The starting design was a 125-residue nanobody, modelled against a YgjP-like metallopeptidase domain-containing protein from Lachnospiraceae. All structures and effects on binding described here were predicted computationally, and none was measured. Residues are numbered sequentially along each chain, not by an antibody scheme.

Target: MKKDVKKLVELQINGENIQIEKKKIKNMYLRISPANGEIRVSAPERMSVKTVEGFVREKWNWIMDTRKKLEKNRAAWAEEELSEEERKRQKELYRKQLAEILPEVIRKCEQITGLHAREWRLRDMKTRWGSCNTVKKRIWLNIQLAACPRECLEYVVTHELVHLLVPGHGKEFWAYMDRFFPDWKRVRRELNGR

Starting design: QVQLQESGGGLVQAGGSLRLSCAASGGTLGINKMGWFRQAPGKEREFVAASSRRRDRTYYADSVRGRFTISRDNAKNTVYLEMNSLKPEDTAVYYCAALVPLLYLGGRLTSKTFWGQGTQVTVSS

The two are predicted to dock like this:
Amino acid sequence: MKKDVKKLVELQINGENIQIEKKKIKNMYLRISPANGEIRVSAPERMSVKTVEGFVREKWNWIMDTRKKLEKNRAAWAEEELSEEERKRQKELYRKQLAEILPEVIRKCEQITGLHAREWRLRDMKTRWGSCNTVKKRIWLNIQLAACPRECLEYVVTHELVHLLVPGHGKEFWAYMDRFFPDWKRVRRELNGR
Amino acid sequence: QVQLQESGGGLVQAGGSLRLSCAASGGTLGINKMGWFRQAPGKEREFVAASSRRRDRTYYADSVRGRFTISRDNAKNTVYLEMNSLKPEDTAVYYCAALVPLLYLGGRLTSKTFWGQGTQVTVSS
């Protein structure tokens, strides 16, 4: 019924916070988090905080060196900045991949809505997932949709088709979206980086 | 949805060698960065090695440099870890990892790490 009672003590050594967790264990154990460099000590319940502090101070150089090594490892797994040539190749890959799946998605969404665009084009867009030229009945889709779940592509296609009926985003627009894509609120949140 | 499948773990004597492999499936894009992490009992998961396809570079934790070699077969989306001169302290569950970009409007590039189920490596003295 009750959780184990933990005794948590925090020490400040050389400007760093050290978390001490007293547990029913036999040996003291020091851990440095690979994720953020947090220093945590698990210590026997009977061990004094002064004993733990002495150990940490004795090992201080090793602790700081270990944190440096962990930081280097985090950098090795970090996102890589793309060169302009790498970005160009990525755009071409996205375009190709999107073009492969798009005919099926378009067919499905046009069947559901009963709406048909004259022309579908792909472009790398900075500020939007798609756009609709209602005069030419031309829909542009962002090539970055290749990197999104299939459902996000279906949502954007449906969204732009509805613009053939309603140019703005007023209540009439969302009424069509409710009918054609009932789950649109969840998918819109996913596209916005949620 | 990216899925990672490891193989090649096992029991080996100190000084011996093992080769791990990990195949990625379920994604629509080639995966740029793949690698290996490991977790010993009672310890945090730690970085072992990584391979970047776009940079044609490899990265190693200091503890394995010179003993472990990461390589990949881009056509198969498969990464390998050749582990030589194994020590008892290399004993751990080894996890394959893939860093997959997720792109959102607003120009923000972000990514997510996908993990395999892990494979046990045990090095006896």

The nanobody sat around a helix end and the acidic loop that follows it. Its Lys33, Phe37, Ala50, Ala97, Leu99 and Thr113 enclosed the target's Trp77, while its Asn32, Lys33, Ser52 and Arg55 met the target's Glu80. To one side, Leu29 of CDR1 lay against the target's Leu93, Tyr94 and Gln97, and Leu105 of CDR3 reached a second target loop, Thr127 to Trp129. Each mutant was made from the running best, initially this design, and compared with it.

Mutation of Thr28 to Ser in CDR1 left the ranking about where it was. The threonine had hydrogen-bonded to the backbone of the target's Ala146, whereas the serine only grazed the target's Gln97. That bond therefore seemed dispensable, and the running best was unchanged.

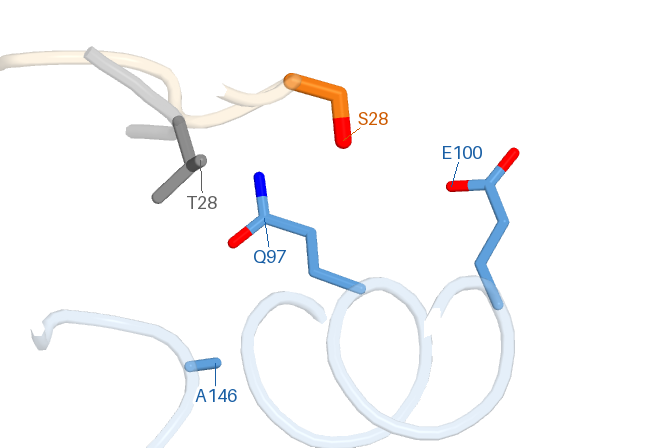
Thr28 to Ser near the target's Gln97, Glu100 and Ala146, with the old side chain in gray, the new one in orange and target residues in blue. In every panel, a dashed line is a polar contact in that particular model; the discussion ignores those that don't recur across predictions.

Tyr104 to Asn, in CDR3, was predicted to be tolerated but was not kept. The tyrosine had only brushed the target's Trp129, Gln144 and C-terminal residues, and the asparagine was similarly peripheral. In this pose the ring apparently had little to contribute.

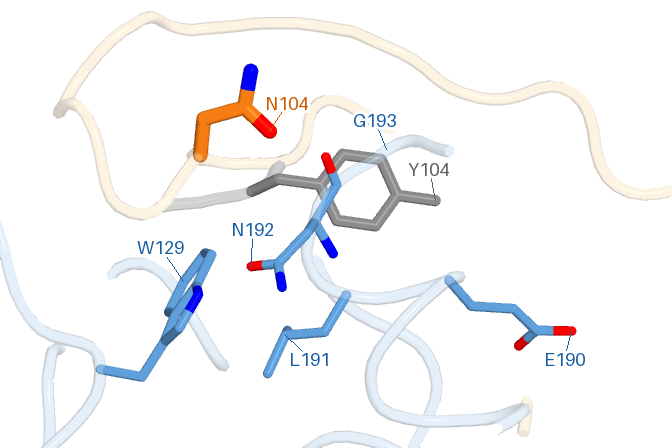
Tyr104 to Asn, with the target's Trp129 and Glu190 to Gly193.

Changing Tyr104 to Leu made no appreciable difference to the prediction, and the tyrosine stayed. The leucine found no lasting contact with the target. With a polar and an aliphatic replacement faring alike, the position appeared to lie outside the working interface at this stage.

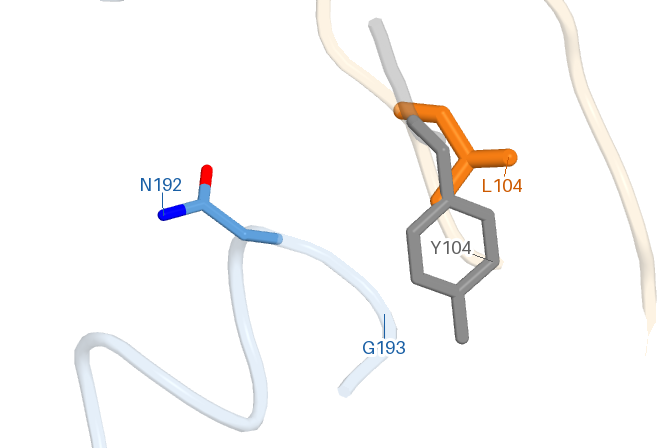
Tyr104 to Leu near the target's Asn192 and Gly193, with the old binder superposed on the new pose.

The Ser111 to Thr mutant ranked level with the running best and was set aside. This CDR3 serine had hydrogen-bonded to the target's Glu79 through both side chain and backbone. Threonine still rested against the glutamate but made neither bond, suggesting that the interface did not depend on them.

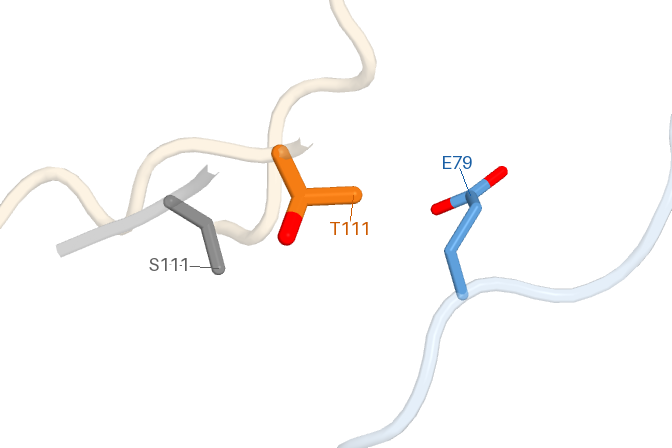
Ser111 to Thr beside the target's Glu79.

Leu29 to Ile and Thr110 to Ser, made together, were neutral in the prediction. The isoleucine kept contact with the target's Leu93 but gave up Tyr94 and Gln97, and either residue at binder position 110 merely skimmed the target's Glu79. The smaller CDR1 footprint had no evident cost, and neither mutation was carried forward.

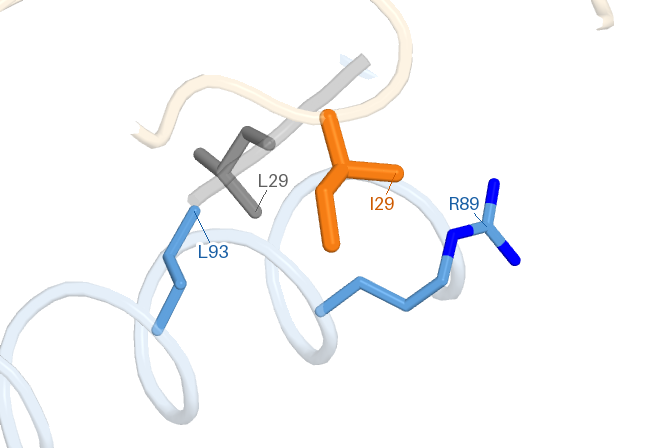
Leu29 to Ile by the target's Arg89 and Leu93, with the old binder superposed on the new pose.

Thr113 to Leu was predicted to weaken binding and was rejected. Near the end of CDR3, the threonine had both leaned on the target's Trp77 and hydrogen-bonded to it. The mutant could not be placed on the target with confidence, so its contacts are unknown. Leucine is larger and has no hydroxyl, and either difference could plausibly upset the fit around the indole.

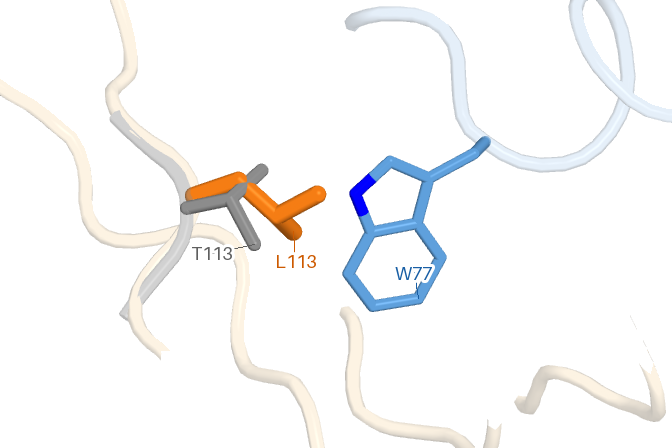
Thr113 to Leu beside the target's Trp77, with the mutant superposed on the earlier pose.

The mutant combining Thr28 to Asn with Leu103 to His came out ahead in the prediction and became the running best. Asn28 lay against the target's Leu93 instead of bonding to Ala146. In CDR3, Leu103 had touched the target's Tyr94 and Gln144, and the histidine kept Gln144 while exchanging Tyr94 for Trp129. A small polar ring may suit a site between an indole and an amide. Nearby, the binder's Leu29 moved from the target's Tyr94 and Gln97 to Gln90, and its Pro101 gained contact with the target's Leu82. Neither mutation was tested alone, so the credit could not be divided.

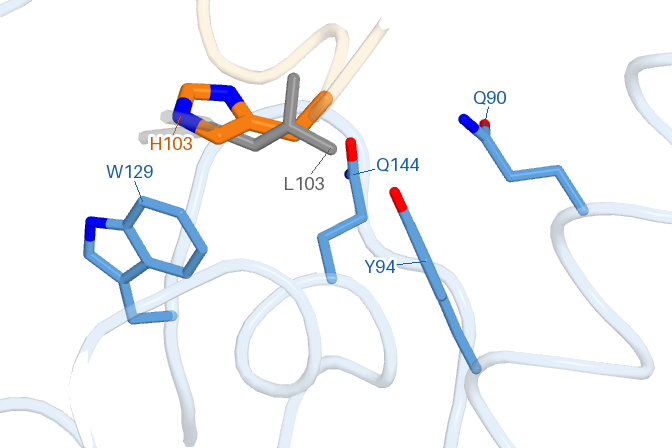
Leu103 to His among the target's Gln90, Tyr94, Trp129 and Gln144.

On this background, Tyr104 to Arg ranked neither higher nor lower and was not retained. The tyrosine was by now well engaged, hydrogen-bonding to the target's Glu81 and the backbone of Leu82, lying against Arg87, and bonding through its own backbone to Gln144. Arginine preserved that last bond and formed a salt bridge with Glu81, which may have made up for the lost ring contacts.

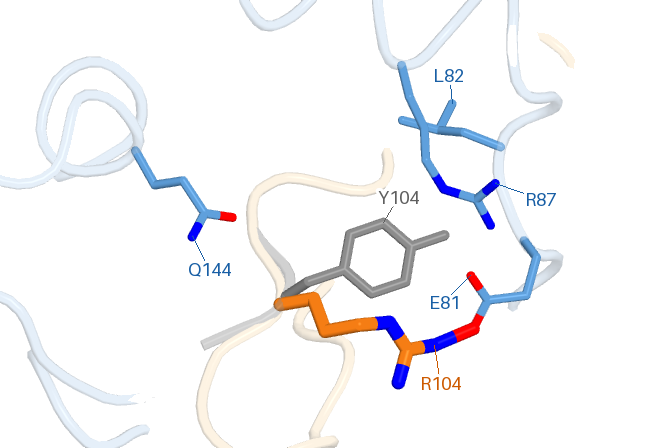
Tyr104 to Arg, with the target's Glu81, Leu82, Arg87 and Gln144.

Leu105 to Phe was predicted to strengthen binding, and the running best now carried it alongside Asn28 and His103. The phenylalanine lay on the same target residues as the leucine: Thr127, Arg128 and Trp129. A broad, flat ring probably covered this loop more fully, since aromatic faces associate well with both arginine and tryptophan. Elsewhere, the binder's Arg54 gained packing against the target's Glu81 and Leu82, while its Leu102 left the target's Ala147.

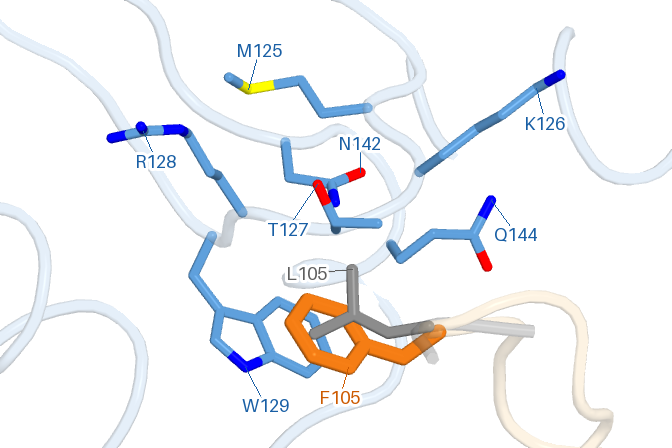
Leu105 to Phe against the target's Met125 to Trp129, with Asn142 and Gln144 also drawn.

Together, Asn32 to Gln in CDR1 and Arg55 to Phe in CDR2 came out far behind in the prediction and were discarded. Asn32 had hydrogen-bonded to the side chain of the target's Glu80, and Arg55 had formed a salt bridge with it. The longer glutamine bonded to that residue's backbone instead, and the phenylalanine touched it without offering a charge. The pose shifted, and the binder's Lys33 also lost its salt bridge to Glu80. Stripping partners from this carboxylate was the likely cause, although the share of each mutation was unknown.

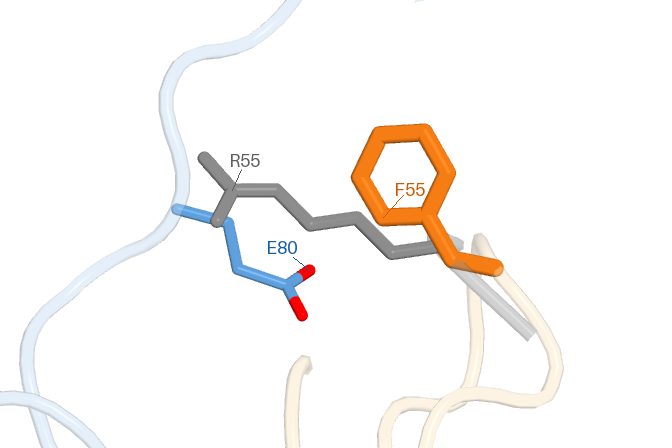
Arg55 to Phe at the target's Glu80, with the old binder superposed on the new pose.

With Leu99 changed to Lys, the design ranked lower, so the leucine remained. It had packed against the target's Trp77 and Glu79. The lysine did the same and added a hydrogen bond to the Trp77 backbone, so the contacts alone did not explain the result. One possibility is that shielding a charge from water beside the indole cost more than the bond returned.

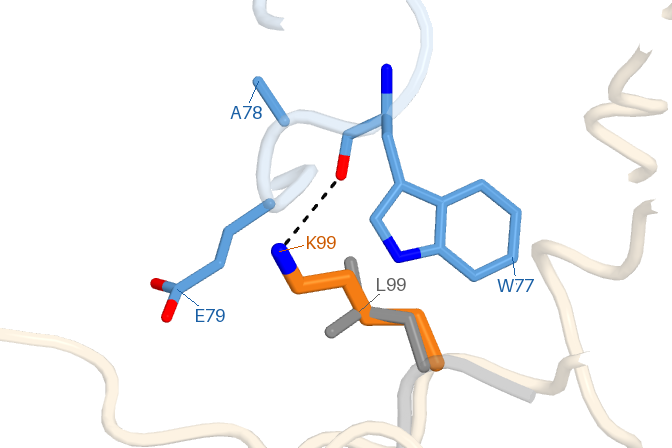
Leu99 to Lys, with the target's Trp77, Ala78 and Glu79.

Tyr104 to Asp was predicted to be damaging and was not adopted. The tyrosine's contacts with the target's Glu81, Leu82 and Arg87 disappeared. Aspartate gained a salt bridge to the target's Lys91 and a side-chain hydrogen bond to Gln144, but came close to the like charge of the target's Asp124. As arginine had been tolerated, the problem was probably the short, acidic replacement more than the absence of a ring.

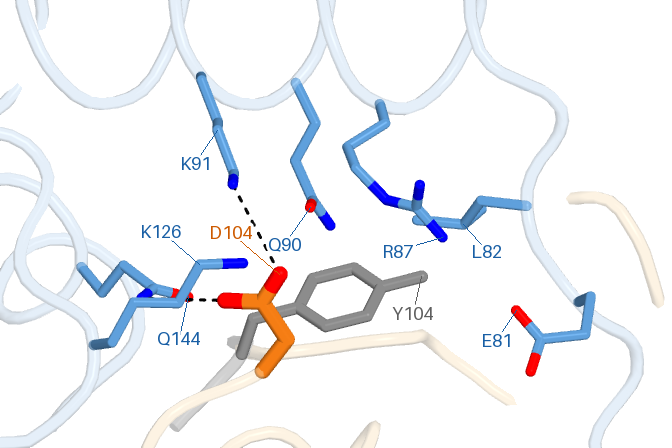
Tyr104 to Asp amid the target's Glu81, Leu82, Arg87, Lys91 and Gln144.

A mutant pairing Tyr104 to Arg with Thr113 to Pro ranked much lower and was dropped. Arg104 again formed a salt bridge with the target's Glu81, though this time it also approached the positively charged Arg87. Pro113 lost both the hydrogen bond and the packing against the target's Trp77. The proline was the likelier cause, since Arg104 had been tolerated alone, albeit before Phe105 was introduced. Like leucine, proline lacks a hydroxyl, and it may also have distorted the backbone.

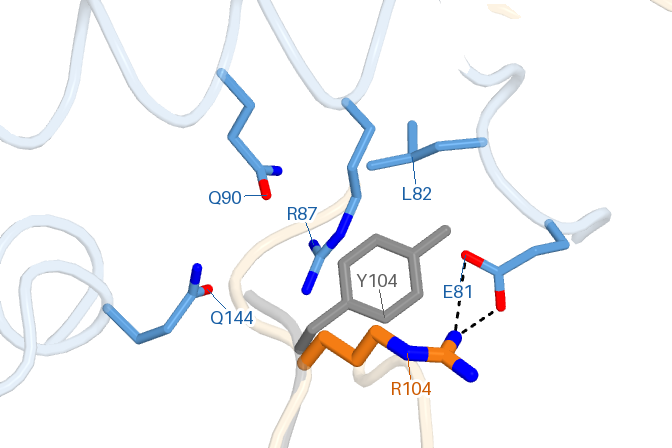
Tyr104 to Arg in the double mutant, with the target's Glu81, Leu82, Arg87, Gln90 and Gln144.

Phe105 to Gln combined with Leu109 to Lys was predicted to weaken binding greatly, and neither was kept. Of the target loop that the phenylalanine had covered, glutamine touched only Trp129. Leu109 had lightly skirted the target's Glu79 to Leu82, but the lysine ended up near the target's Arg87, a like charge. The pose moved, and the binder's Asn32 and Lys33 lost their bonds to the side chain of the target's Glu80. Reduced packing and repulsion could both have contributed.

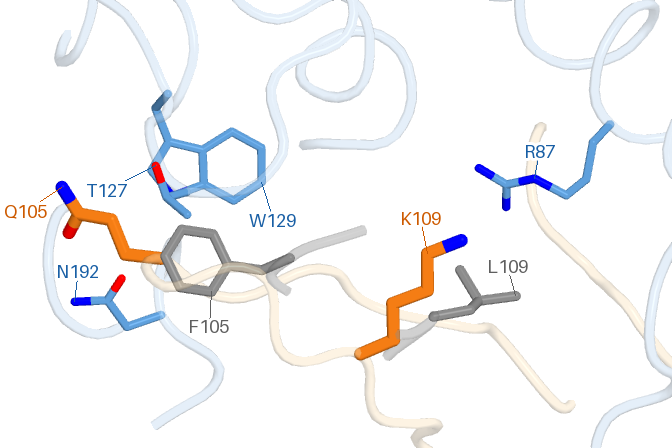
Phe105 to Gln and Leu109 to Lys near the target's Arg87, Thr127, Trp129 and Asn192, with the old binder superposed on the new pose.

The mutations Gly35 to Arg and Gly107 to Ile were jointly predicted to be severely damaging and were rejected. The glycines had made only glancing contact, Gly35 with the target's Trp77 and Gly107 with its Lys126, and the mutant had no reliable pose. Arginine may have filled the space needed by the indole, or isoleucine may have restricted the shape of CDR3, but these effects could not be separated.

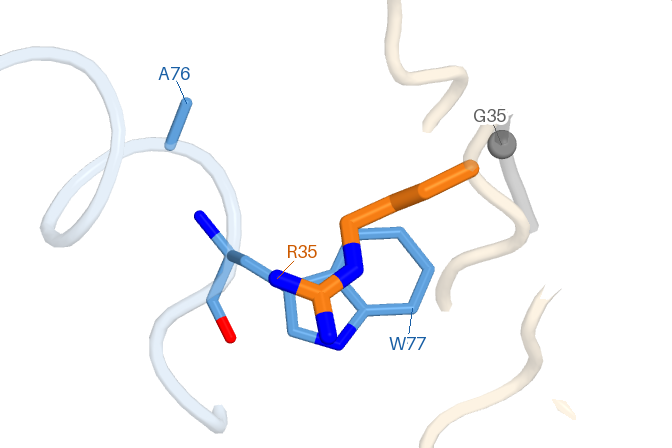
Gly35 to Arg by the target's Ala76 and Trp77, with the mutant superposed on the earlier pose.

Gly30 to Pro, made with Arg108 to Lys, came out behind in the prediction, leaving the running best in place. Neither original residue had a persistent contact with the target. The proline just reached the target's Arg89, and the lysine stayed clear. The contacts gave no explanation, though proline might have constrained CDR1 unfavorably.

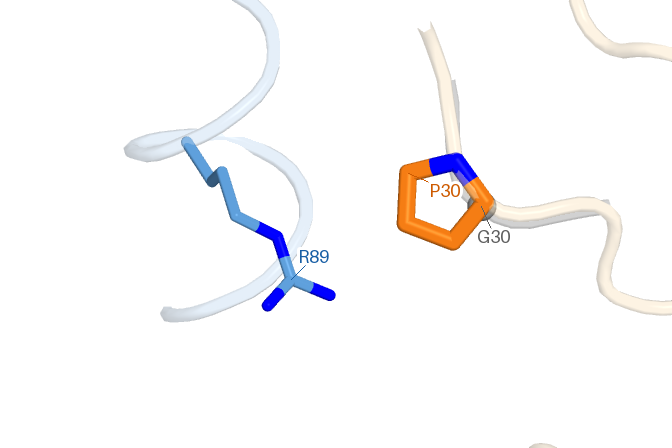
Gly30 to Pro near the target's Arg89.

The Ala97 to Tyr mutant ranked far lower and was not pursued. At the base of CDR3, the alanine's methyl group had sat directly against the target's Trp77. No dependable pose was obtained with tyrosine, whose much larger ring presumably competed with the indole for room.

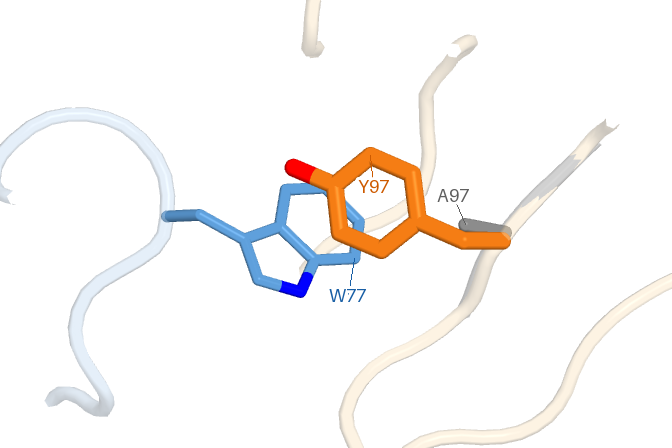
Ala97 to Tyr at the target's Trp77, with the mutant superposed on the earlier pose.

For His103 to Phe, the prediction was a large weakening of binding, and the histidine was retained. The phenylalanine still touched the target's Trp129 but left Gln144 for Cys148 and Arg194, and the binder's neighboring Tyr104 lost its hydrogen bond to the target's Glu81. Aromatic character alone was evidently insufficient. Both leucine and histidine had stayed against Gln144, which suggested that the larger ring fitted poorly there and disturbed the adjacent loop.

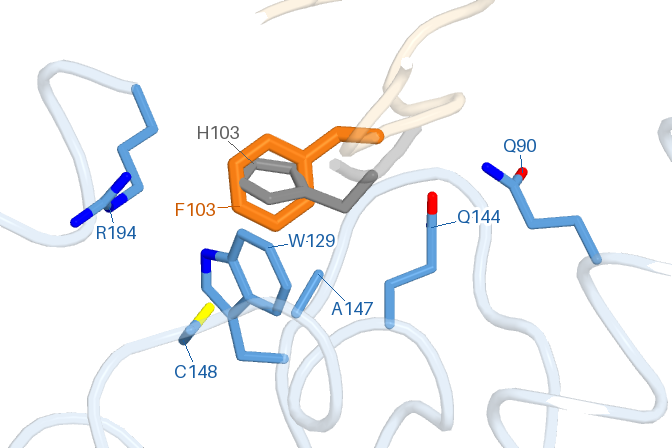
His103 to Phe, with the target's Gln90, Trp129, Gln144, Ala147, Cys148 and Arg194.

The best design overall thus carried three mutations: Thr28 to Asn, Leu103 to His and Leu105 to Phe. It ranked far higher than the starting design, and its interface was predicted with confidence.

Final design: QVQLQESGGGLVQAGGSLRLSCAASGGNLGINKMGWFRQAPGKEREFVAASSRRRDRTYYADSVRGRFTISRDNAKNTVYLEMNSLKPEDTAVYYCAALVPLHYFGGRLTSKTFWGQGTQVTVSS

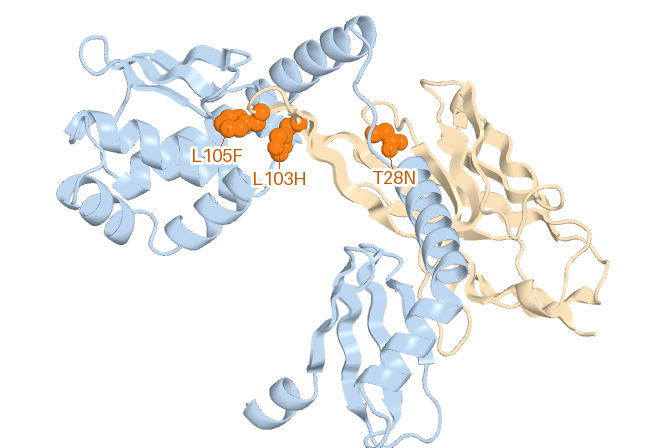
The whole final complex, with the target in pale blue, the binder in pale orange and the side chains that differ from the start as orange spheres.

Taken together, the predictions favored a binder that held this target at three places. The first was the target's Trp77, which called for a snug, largely nonpolar enclosure, with a small residue at binder position 97, uncharged leucine at 99 and the hydroxyl of Thr113. The second was the target's Glu80, met by hydrogen-bond donors and positive charges from the binder's Asn32, Lys33, Ser52, Arg54 and Arg55. The third was the target's Thr127 to Trp129 loop and nearby Gln144, where the preferred binder residues were phenylalanine at 105 and a compact histidine at 103, the latter introduced together with Asn28. Between these patches, binder position 104 accepted tyrosine or arginine, both able to bond to the target's Glu81, while the conservative changes tried at 28, 29, 110 and 111 mattered little. The predictions argued against bulk or added charge around the target's Trp77, against removing partners of its Glu80, and against phenylalanine at binder position 103 or aspartate at 104. On the less direct evidence of double mutants, they also favored leaving the binder's glycines at 30, 35 and 107 in place.